# Side-chain replacements in a minibinder against 8-oxo-dGTP diphosphatase

The target is 8-oxo-dGTP diphosphatase from a Rhodospirillaceae bacterium.

Target sequence: MRSQVTVGAVALFDRSHRVLVAQRPSDGSMPDVWEFPGGKQRVGEDIRSTACRETREELGIRIGEQKLCPFDVVQHSYETFDLVLHLFICSEWEGLLVPMVHNRLRWVPLRQLFSYRMPPADGPLVEKLVLAFGDT

Starting binder sequence: RRERLERIARRVFDRNRDTLRGNPRAAGLSDSELFDMFLAVVETADGRERLEFFQAFANGDVMDEMRRRYREAERRR

Backbone model:
Amino acid sequence: MRSQVTVGAVALFDRSHRVLVAQRPSDGSMPDVWEFPGGKQRVGEDIRSTACRETREELGIRIGEQKLCPFDVVQHSYETFDLVLHLFICSEWEGLLVPMVHNRLRWVPLRQLFSYRMPPADGPLVEKLVLAFGDT
Amino acid sequence: RRERLERIARRVFDRNRDTLRGNPRAAGLSDSELFDMFLAVVETADGRERLEFFQAFANGDVMDEMRRRYREAERRR
């Protein structure tokens, strides 16, 4: 049985109906690939708490757990582990965005997300976000 | 027909159902009735309106907001 890694991530929307993507560091796994910000769940941590903690650590913002709307959960099998990615959406937070671990942050209109290189799990989520929110 | 949007609506509804059922104003409605109201709002809104609705859905004043948006959606049919 392969190990399972659970990730909590957030699609943040600004007032202009753009979503935040963050470029992974050049010296890590999947270098320079764009992702929804998030990270691994800790033992005993609720997945909403994971998403809030990771966005504070990575972006410097505070999101109340009740402000997260669960959107979807996707699975992807990597060579040595299975990923379970919980994506939340949120348009309400406190603080200013600071890229504390990522190379860059970008606010991207939904339809333009298809131009960004993203991890395998994130691609199907982009399709669903565009379907749900892309008609303005 | 927007079968894909309905599937997304079902997933979002199901993942938020416990929060919704905890609201005392949901007590007189079945899960099926609640989903029908939810789906009607989703199907008649545009993307900006759906984002606002999902954010309101998560925030806990969902029943008043859902009933309000549902009545508005029915008037526009």
């Amino acid at each position: 049985m392969r190990s399972q890694v659970t990730v909590g991530a957030v699609a943040l929307f600004d007032r202009s109906h753009r979503v935040l993507v963050a470029q992974r560091p050049s010296d890590g796994s999947m270098p320079d690939v764009w992702e929804f910000p998030g990270g691994k769940q800790r033992v005993g941590e609720d997945i909403r708490s994971t998403a809030c903690r990771e966005t504070r650590e990575e972006l410097g913002i505070r999101i109340g757990e009740q402000k997260l709307c669960p959107f979807d959960v996707v699975q992807h099998s990597y060579e040595t582990f299975d990923l379970v990615l919980h994506l939340f959406i949120c348009s309400e937070w406190e603080g200013l965005l600071v890229p504390m671990v990522h190379n860059r942050l970008r606010w991207v209109p939904l339809r333009q997300l298809f131009s960004y290189r993203m991890p395998p799990a994130d691609g199907p989520l982009v399709e669903k976000l565009v379907l749900a929110f892309g008609d303005t | 027909r927007r079968e894909r949007l309905e599937r997304i609506a079902r997933r979002v509804f199901d993942r938020n159902r416990d929060t919704l059922r905890g609201n005392p104003r949901a007590a007189g409605l079945s899960d099926s009735e609640l989903f029908d109201m939810f789906l009607a709002v989703v199907e008649t809104a545009d993307g900006r309106e759906r984002l606002e609705f999902f954010q309101a859905f998560a925030n806990g004043d969902v029943m008043d907001e859902m009933r309000r948006r549902y009545r508005e959606a029915e008037r526009r049919r």

Every structure here is predicted, and each effect reflects a computed score for the interface rather than a measurement.

## 1. Ile8Asp/Asp46His

Ile8Asp/Asp46His makes predicted binding far weaker than in the starting design. Ile8, in the binder's first helix, originally rests against target Phe71, Lys128, Leu131 and Ala132, while loop residue Asp46 only grazes the target. The variant cannot be placed reliably. Putting a carboxylate in a largely nonpolar patch is the likeliest cause, although neither replacement is tested alone.

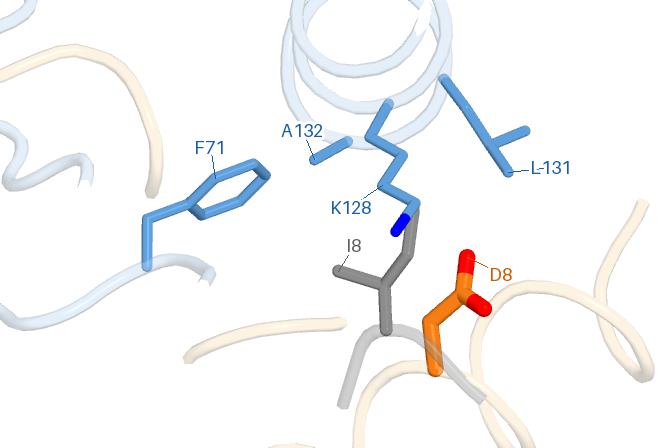
Ile8Asp overlaid on the earlier pose, with the old side chain gray, the new one orange, and target Phe71, Lys128, Leu131 and Ala132 blue. Dashes in these pictures mark polar contacts in a single prediction; only those that persist from model to model count as bonds in the text.

## 2. Arg48Leu/Phe54Arg

With Arg48Leu/Phe54Arg, the modelled interaction gets much weaker. Both positions lie in the binder's third helix, where Arg48 meets target His17 and Thr136, and Phe54 covers target Ile89 and Phe133. No dependable binding geometry remains. A charged arginine is probably a poor substitute for an aromatic ring on those hydrophobic side chains.

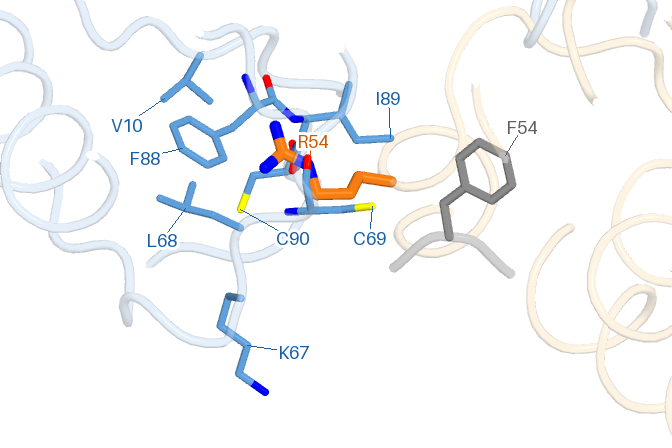
Phe54Arg on the earlier pose, near target Lys67, Cys69 and Ile89.

## 3. Leu5Tyr/Arg48Ala

Leu5Tyr/Arg48Ala is far inferior by the score. Binder Leu5, in helix 1, only brushes target Leu131 and Ala132, whereas binder Arg48 lies against target His17 and Thr136. Alanine may be too short to preserve that packing, or tyrosine may crowd its neighbors; the variant's placement is too uncertain to tell.

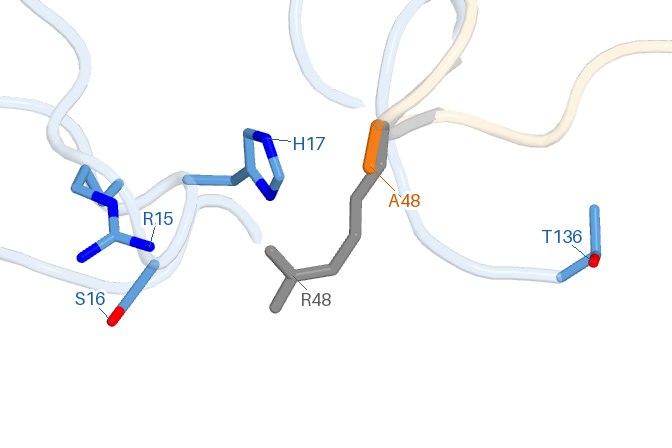
Arg48Ala beside target Arg15, Ser16, His17 and Thr136.

## 4. Asp46Met/Arg48Gln

Asp46Met/Arg48Gln is predicted to be very harmful. The binder loses an acid on the fringe of target Asp135 and Thr136, along with the arginine that reaches target His17, and no convincing complex forms. Leucine, alanine and glutamine at binder position 48 have each accompanied a large loss, suggesting that arginine matters, though each comes with another replacement.

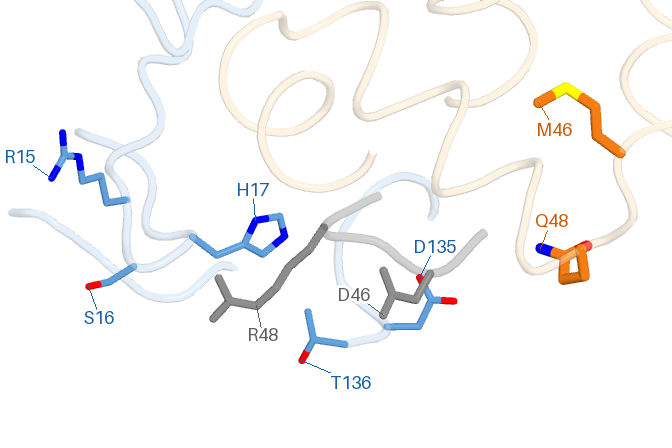
Asp46Met/Arg48Gln on the earlier pose, with target His17, Asp135 and Thr136.

## 5. Arg11Lys/Gly47Gln

Predicted binding is much weaker for Arg11Lys/Gly47Gln. In the starting binder, Arg11 of helix 1 forms a salt bridge with target Asp72 and a hydrogen bond to the backbone of target Val73. Gly47, in helix 3, bonds backbone to backbone with target Asp135. The new contacts are uncertain, but lysine keeps the charge, so suspicion falls more on glutamine obstructing the close approach that glycine allows.

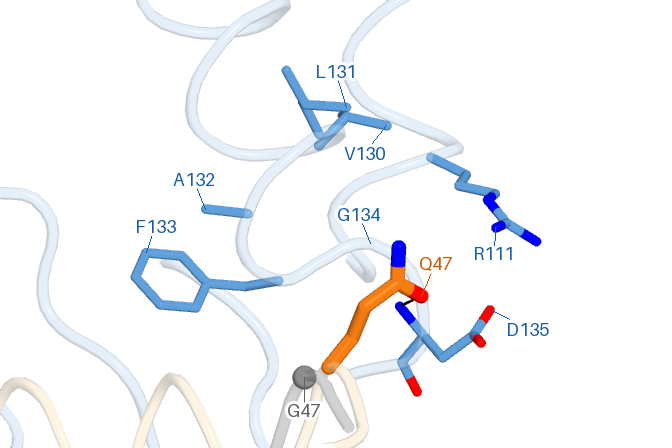
Gly47Gln near target Phe133, Gly134 and Asp135.

## 6. Asp46Lys/Arg50Lys

Asp46Lys/Arg50Lys is greatly inferior by the score, so the starting design remains the current lead. Binder Arg50, in helix 3, hydrogen-bonds to the target backbone at Ala132, leans on Phe133 and pairs with Asp135. The variant has no trustworthy pose. Lysine may be unable to reproduce the guanidinium group's several bonds, though the charge reversal at binder position 46 could also be responsible.

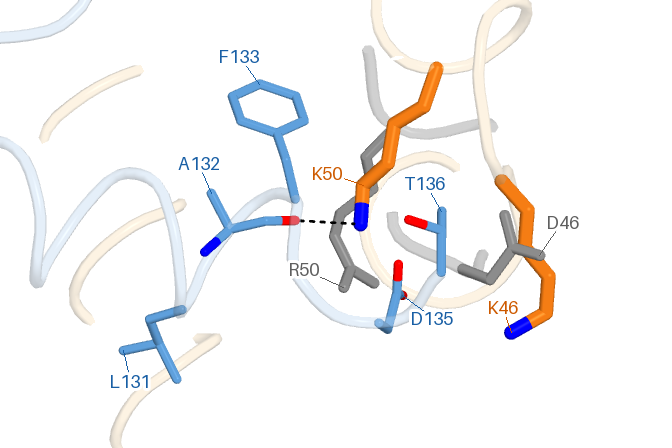
Asp46Lys/Arg50Lys with target Ala132, Phe133, Asp135 and Thr136.

## 7. Arg1Lys/Gln55Met

With Arg1Lys/Gln55Met, the modelled interaction gets stronger, and this variant becomes the current lead. Binder Gln55, in helix 3, hydrogen-bonds to target Lys67 and Ser91; methionine instead settles against target Cys69, Ile89 and Cys90. At the binder's N-terminus, Lys1 reaches target Leu131, which Arg1 does not, but sits near the like charge of target Arg111.

Binder Asn59 also loses its hydrogen bond to target Glu92. The added nonpolar packing plausibly outweighs the lost bonds, since polar groups must shed water to pair up. Neither replacement can take sole credit.

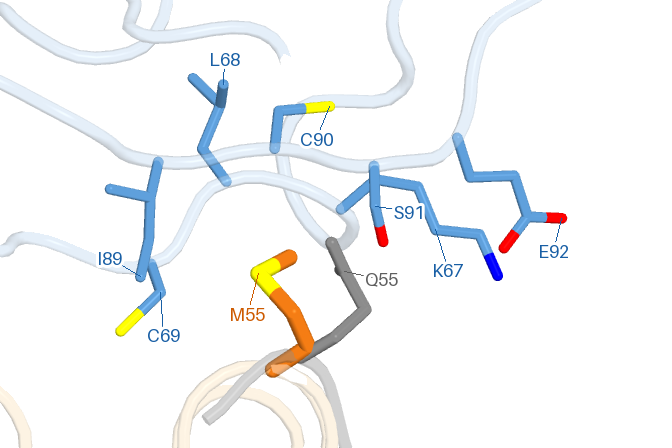
Gln55Met among target Lys67, Cys69, Ile89, Cys90 and Ser91.

## 8. Lys1Phe/Arg48Tyr/Ala58Gln

Lys1Phe/Arg48Tyr/Ala58Gln leaves predicted binding far weaker than in the current lead. Phe1 still touches target Leu131. Tyr48 keeps the packing on target His17 and Thr136 but lacks the hydrogen bond that Arg48 now makes to the backbone of target Ser16. In helix 3, Gln58 gives up alanine's fit against target Cys69 and only skims Leu68.

Binder Glu52 gains a hydrogen bond to target His17, but helix 1 loses contacts, including Arg4's salt bridge to target Glu127. The new side chains may disturb how both helices sit.

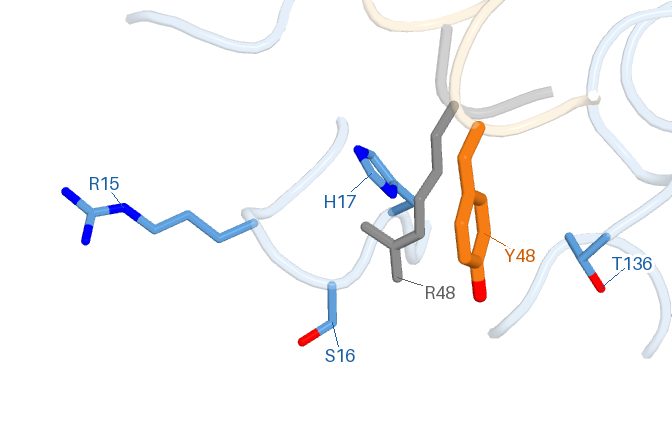
Arg48Tyr next to target Ser16, His17 and Thr136.

## 9. Lys1Ser/Arg15Gln

Lys1Ser/Arg15Gln is predicted to be helpful, and both replacements are carried forward. Binder Arg15, in helix 1, spans target Pro70, Asp72 and Val73, while glutamine keeps only Pro70. Ser1 scarcely reaches target Leu131, and binder Arg4 loses its salt bridge to target Glu127. Removing a positive charge near target Arg111 may help, but the contacts otherwise do not explain the gain.

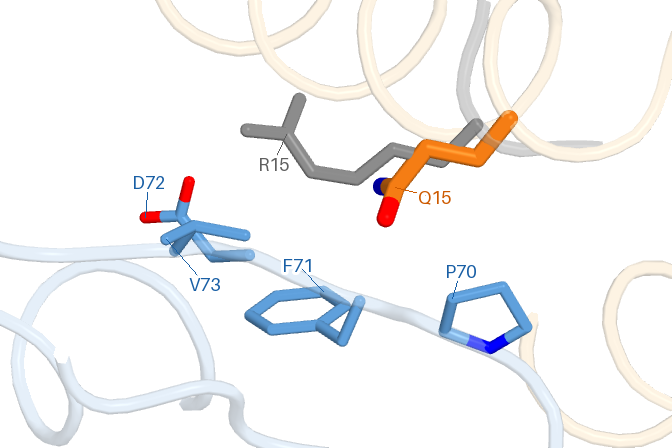
Arg15Gln alongside target Pro70, Phe71, Asp72 and Val73.

## 10. Ile8Tyr/Leu51Phe

By the score, Ile8Tyr/Leu51Phe is far inferior. In binder helix 3, Phe51 retains leucine's contacts with target Phe13, His17 and Phe133 and adds Ile89 and Ser91. However, Tyr8 has no stable hold on the patch that isoleucine fills, and binder Val12, Gln15 and Phe54 lose target Phe71, Pro70 and Ile89, respectively. The larger rings may prop the surfaces apart, so a local gain in contacts can mislead.

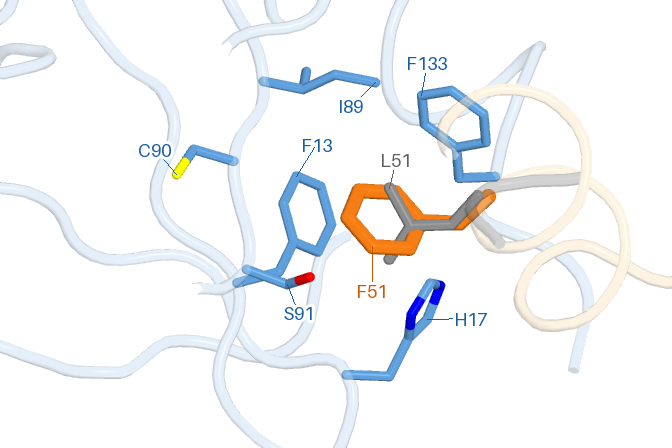
Leu51Phe amid target Phe13, His17, Ile89 and Phe133.

## 11. Arg50Gly/Met55Trp

The modelled interaction gets much weaker with Arg50Gly/Met55Trp. Glycine removes the binder side chain that engages target Ala132, Phe133 and Asp135, and it tends to destabilize helices. Tryptophan may be too bulky for methionine's place against target Cys69, Ile89 and Cys90. Either could explain why the variant finds no reliable position.

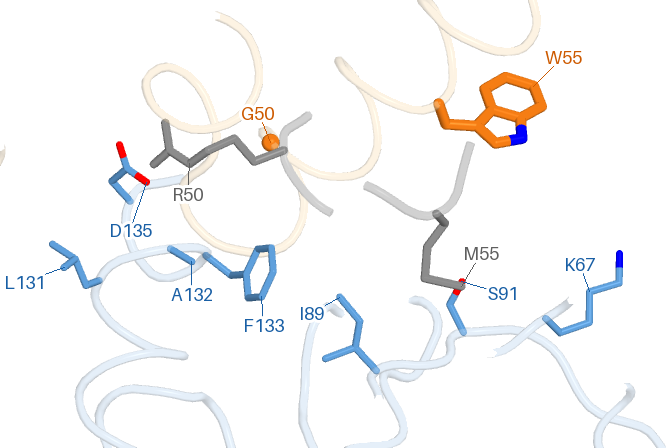
Arg50Gly/Met55Trp on the earlier pose, with target Lys67, Ile89, Phe133 and Asp135.

## 12. Asp46Ala/Leu51Ser

Asp46Ala/Leu51Ser is predicted to be severely harmful. In the current lead, Asp46 rests on target Thr136, and Leu51 nestles among the rings of target Phe13, His17 and Phe133. The variant's arrangement is unresolved, but a small, polar serine would probably leave that aromatic cluster poorly covered.

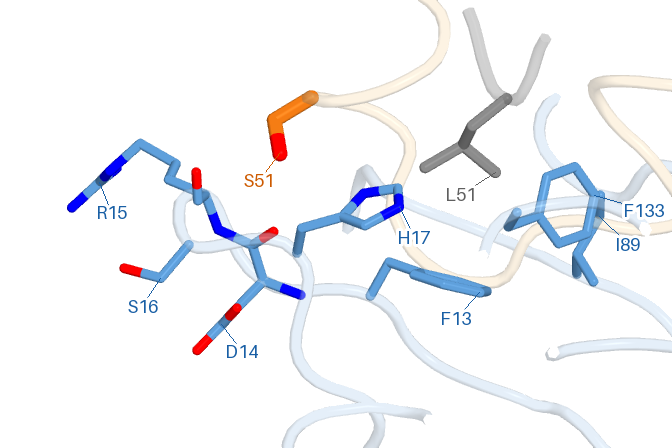
Leu51Ser on the earlier pose, facing target Phe13, His17 and Phe133.

## 13. Gln15Met/Ala58Ser

Gln15Met/Ala58Ser leaves predicted binding essentially unchanged, and the current lead stays. Binder Met15 extends glutamine's contact with target Pro70 to Phe71 and Asp72. Ser58 trades target Cys69 for contact with Lys67 and a hydrogen bond to the backbone of Gln66. Both replacements may be tolerated, or their effects may cancel.

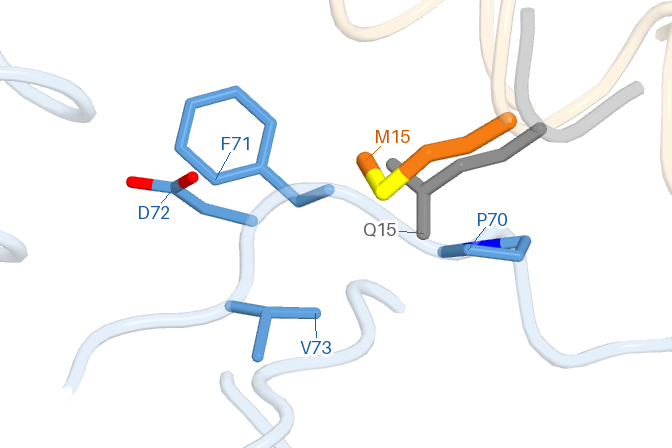
Gln15Met beside target Pro70, Phe71 and Asp72.

## 14. Gly47Met/Phe54Trp

For Gly47Met/Phe54Trp, predicted binding is far weaker. No credible pose emerges, as in the earlier variant that adds a side chain at binder position 47. Methionine may block the backbone's approach to target Asp135, while tryptophan may overfill phenylalanine's place on target Ile89 and Phe133.

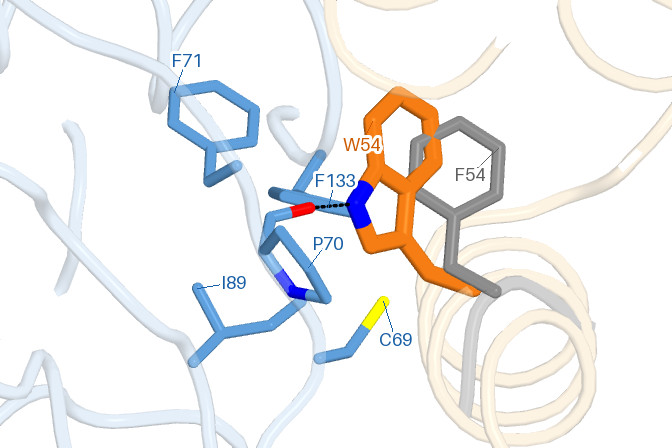
Phe54Trp near target Cys69, Phe71, Ile89 and Phe133.

## 15. Ala45Leu/Phe57Leu/Asn59Gln

Ala45Leu/Phe57Leu/Asn59Gln is superior by the score and becomes the current lead. Binder loop position 45 only grazes target Asp135, before and after. In helix 3, position 57 has no lasting target contact with either side chain, and Gln59 brushes target Lys67 as well as Gln66. Binder Ile8 loses its contact with target Ala132. These small shifts do not account for the improvement.

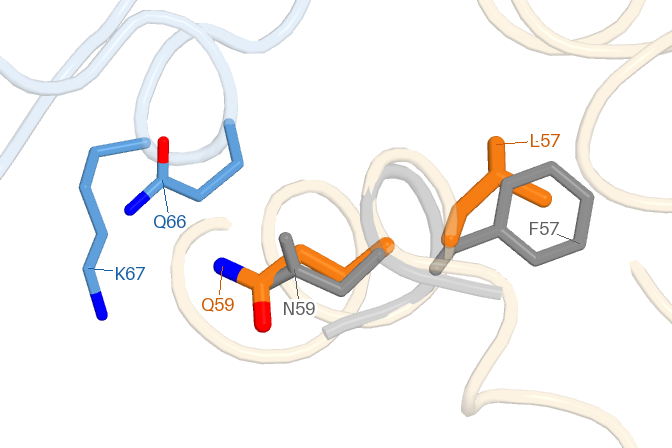
Phe57Leu/Asn59Gln with target Gln66 and Lys67.

## 16. Asp61Thr/Ala73Val

Asp61Thr/Ala73Val strengthens the modelled interaction, and both replacements join the current lead. They sit in binder helix 4, where neither old nor new residues consistently meet the target. Elsewhere, binder Asn16 loses a hydrogen bond to the backbone of target Pro70. The contacts offer no explanation; an indirect effect on the binder's fold is possible.

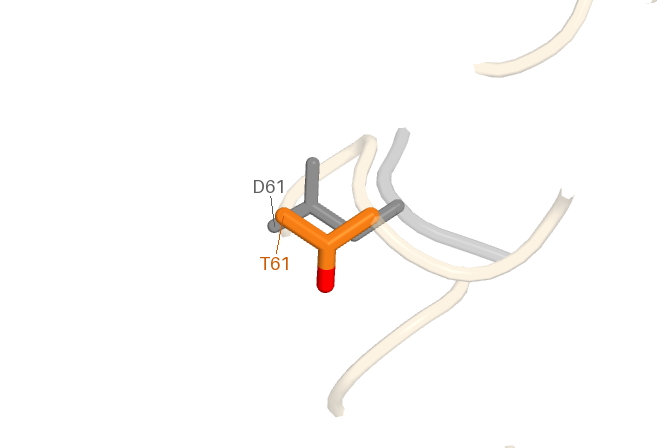
Asp61Thr, with no target residue close enough to draw.

## 17. Arg11Ala/Ala58Tyr

Arg11Ala/Ala58Tyr is predicted to be harmful. Ala11 cannot make arginine's salt bridge with target Asp72, and Tyr58 leaves target Cys69 for glancing contact with Gln66 and Lys67. Binder Met55 also loses target Cys69, suggesting that the large ring displaces this end of helix 3. New contacts from binder Gln15 to target Asp72 and from binder Asn16 to target Pro70 apparently do not compensate.

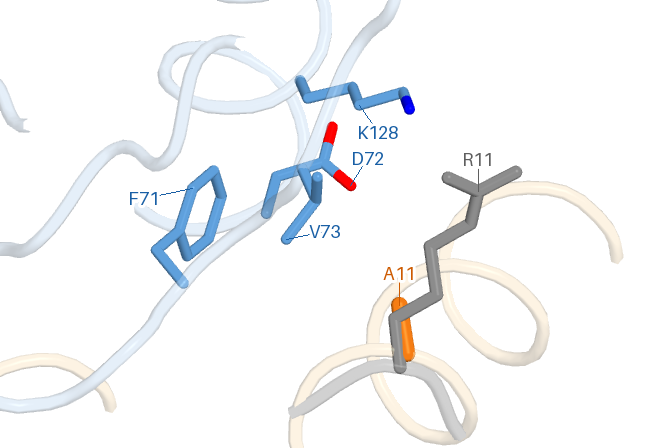
Arg11Ala opposite target Phe71, Asp72, Val73 and Lys128.

## 18. Val12Tyr/Arg50Trp

With Val12Tyr/Arg50Trp, predicted binding is much weaker. In the current lead, Val12 of helix 1 sits on target Phe71, while Arg50 bonds to the backbone of target Ala132 and lies along Phe133. The variant cannot be positioned with confidence. Tyrosine may crowd a site suited to valine, and tryptophan is unlikely to match arginine's bonding geometry.

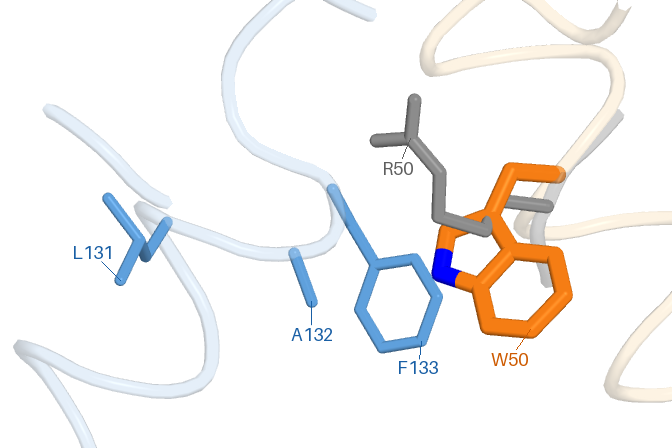
Arg50Trp beside target Leu131, Ala132 and Phe133.

## What this target wants from a binder

The best design is variant 16, which carries Arg1Ser/Arg15Gln/Ala45Leu/Gln55Met/Phe57Leu/Asn59Gln/Asp61Thr/Ala73Val. It is far superior to the start by the score, and its interface is predicted with confidence.

Final binder sequence: SRERLERIARRVFDQNRDTLRGNPRAAGLSDSELFDMFLAVVETLDGRERLEFFMALAQGTVMDEMRRRYREVERRR

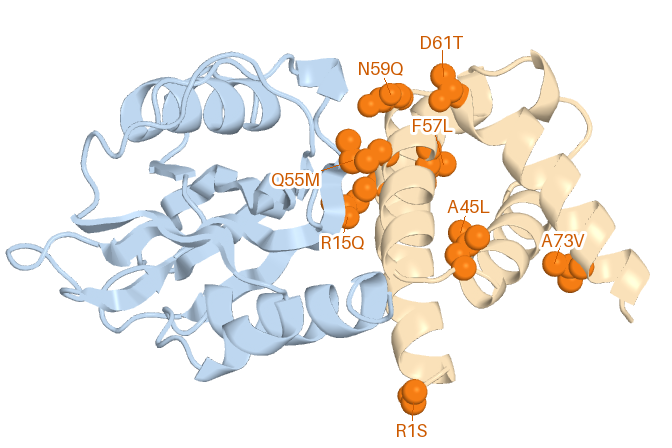
The final complex, with the target pale blue, the binder pale orange and the side chains that differ from the start as orange spheres.

The predictions favor closely fitted nonpolar side chains on two binder helices. In helix 1, Ile8 and Val12 cover target Phe71, with Ile8 also reaching target Leu131. In helix 3, Leu51, Phe54 and Met55 cover the target surface formed by Phe13, Phe133, Ile89 and Cys69, and a small residue suits binder position 58.

Around this core, they favor binder Arg11 paired with target Asp72, Gly47 close against target Asp135, and Arg48 and Arg50 bonded to the target backbone. Binder position 15 appears to accept neutral glutamine or methionine, and positions outside the interface can also bring gains.

The predictions disfavor charged or small polar residues at binder positions 8, 51 and 54, larger aromatic rings in the core, bulk at 47 or 58, and loss of the arginines at 11, 48 and 50. Every variant replacing binder Asp46 also fares badly, though always with another interface change. Because all replacements come in combinations, each preference for a single position remains an inference.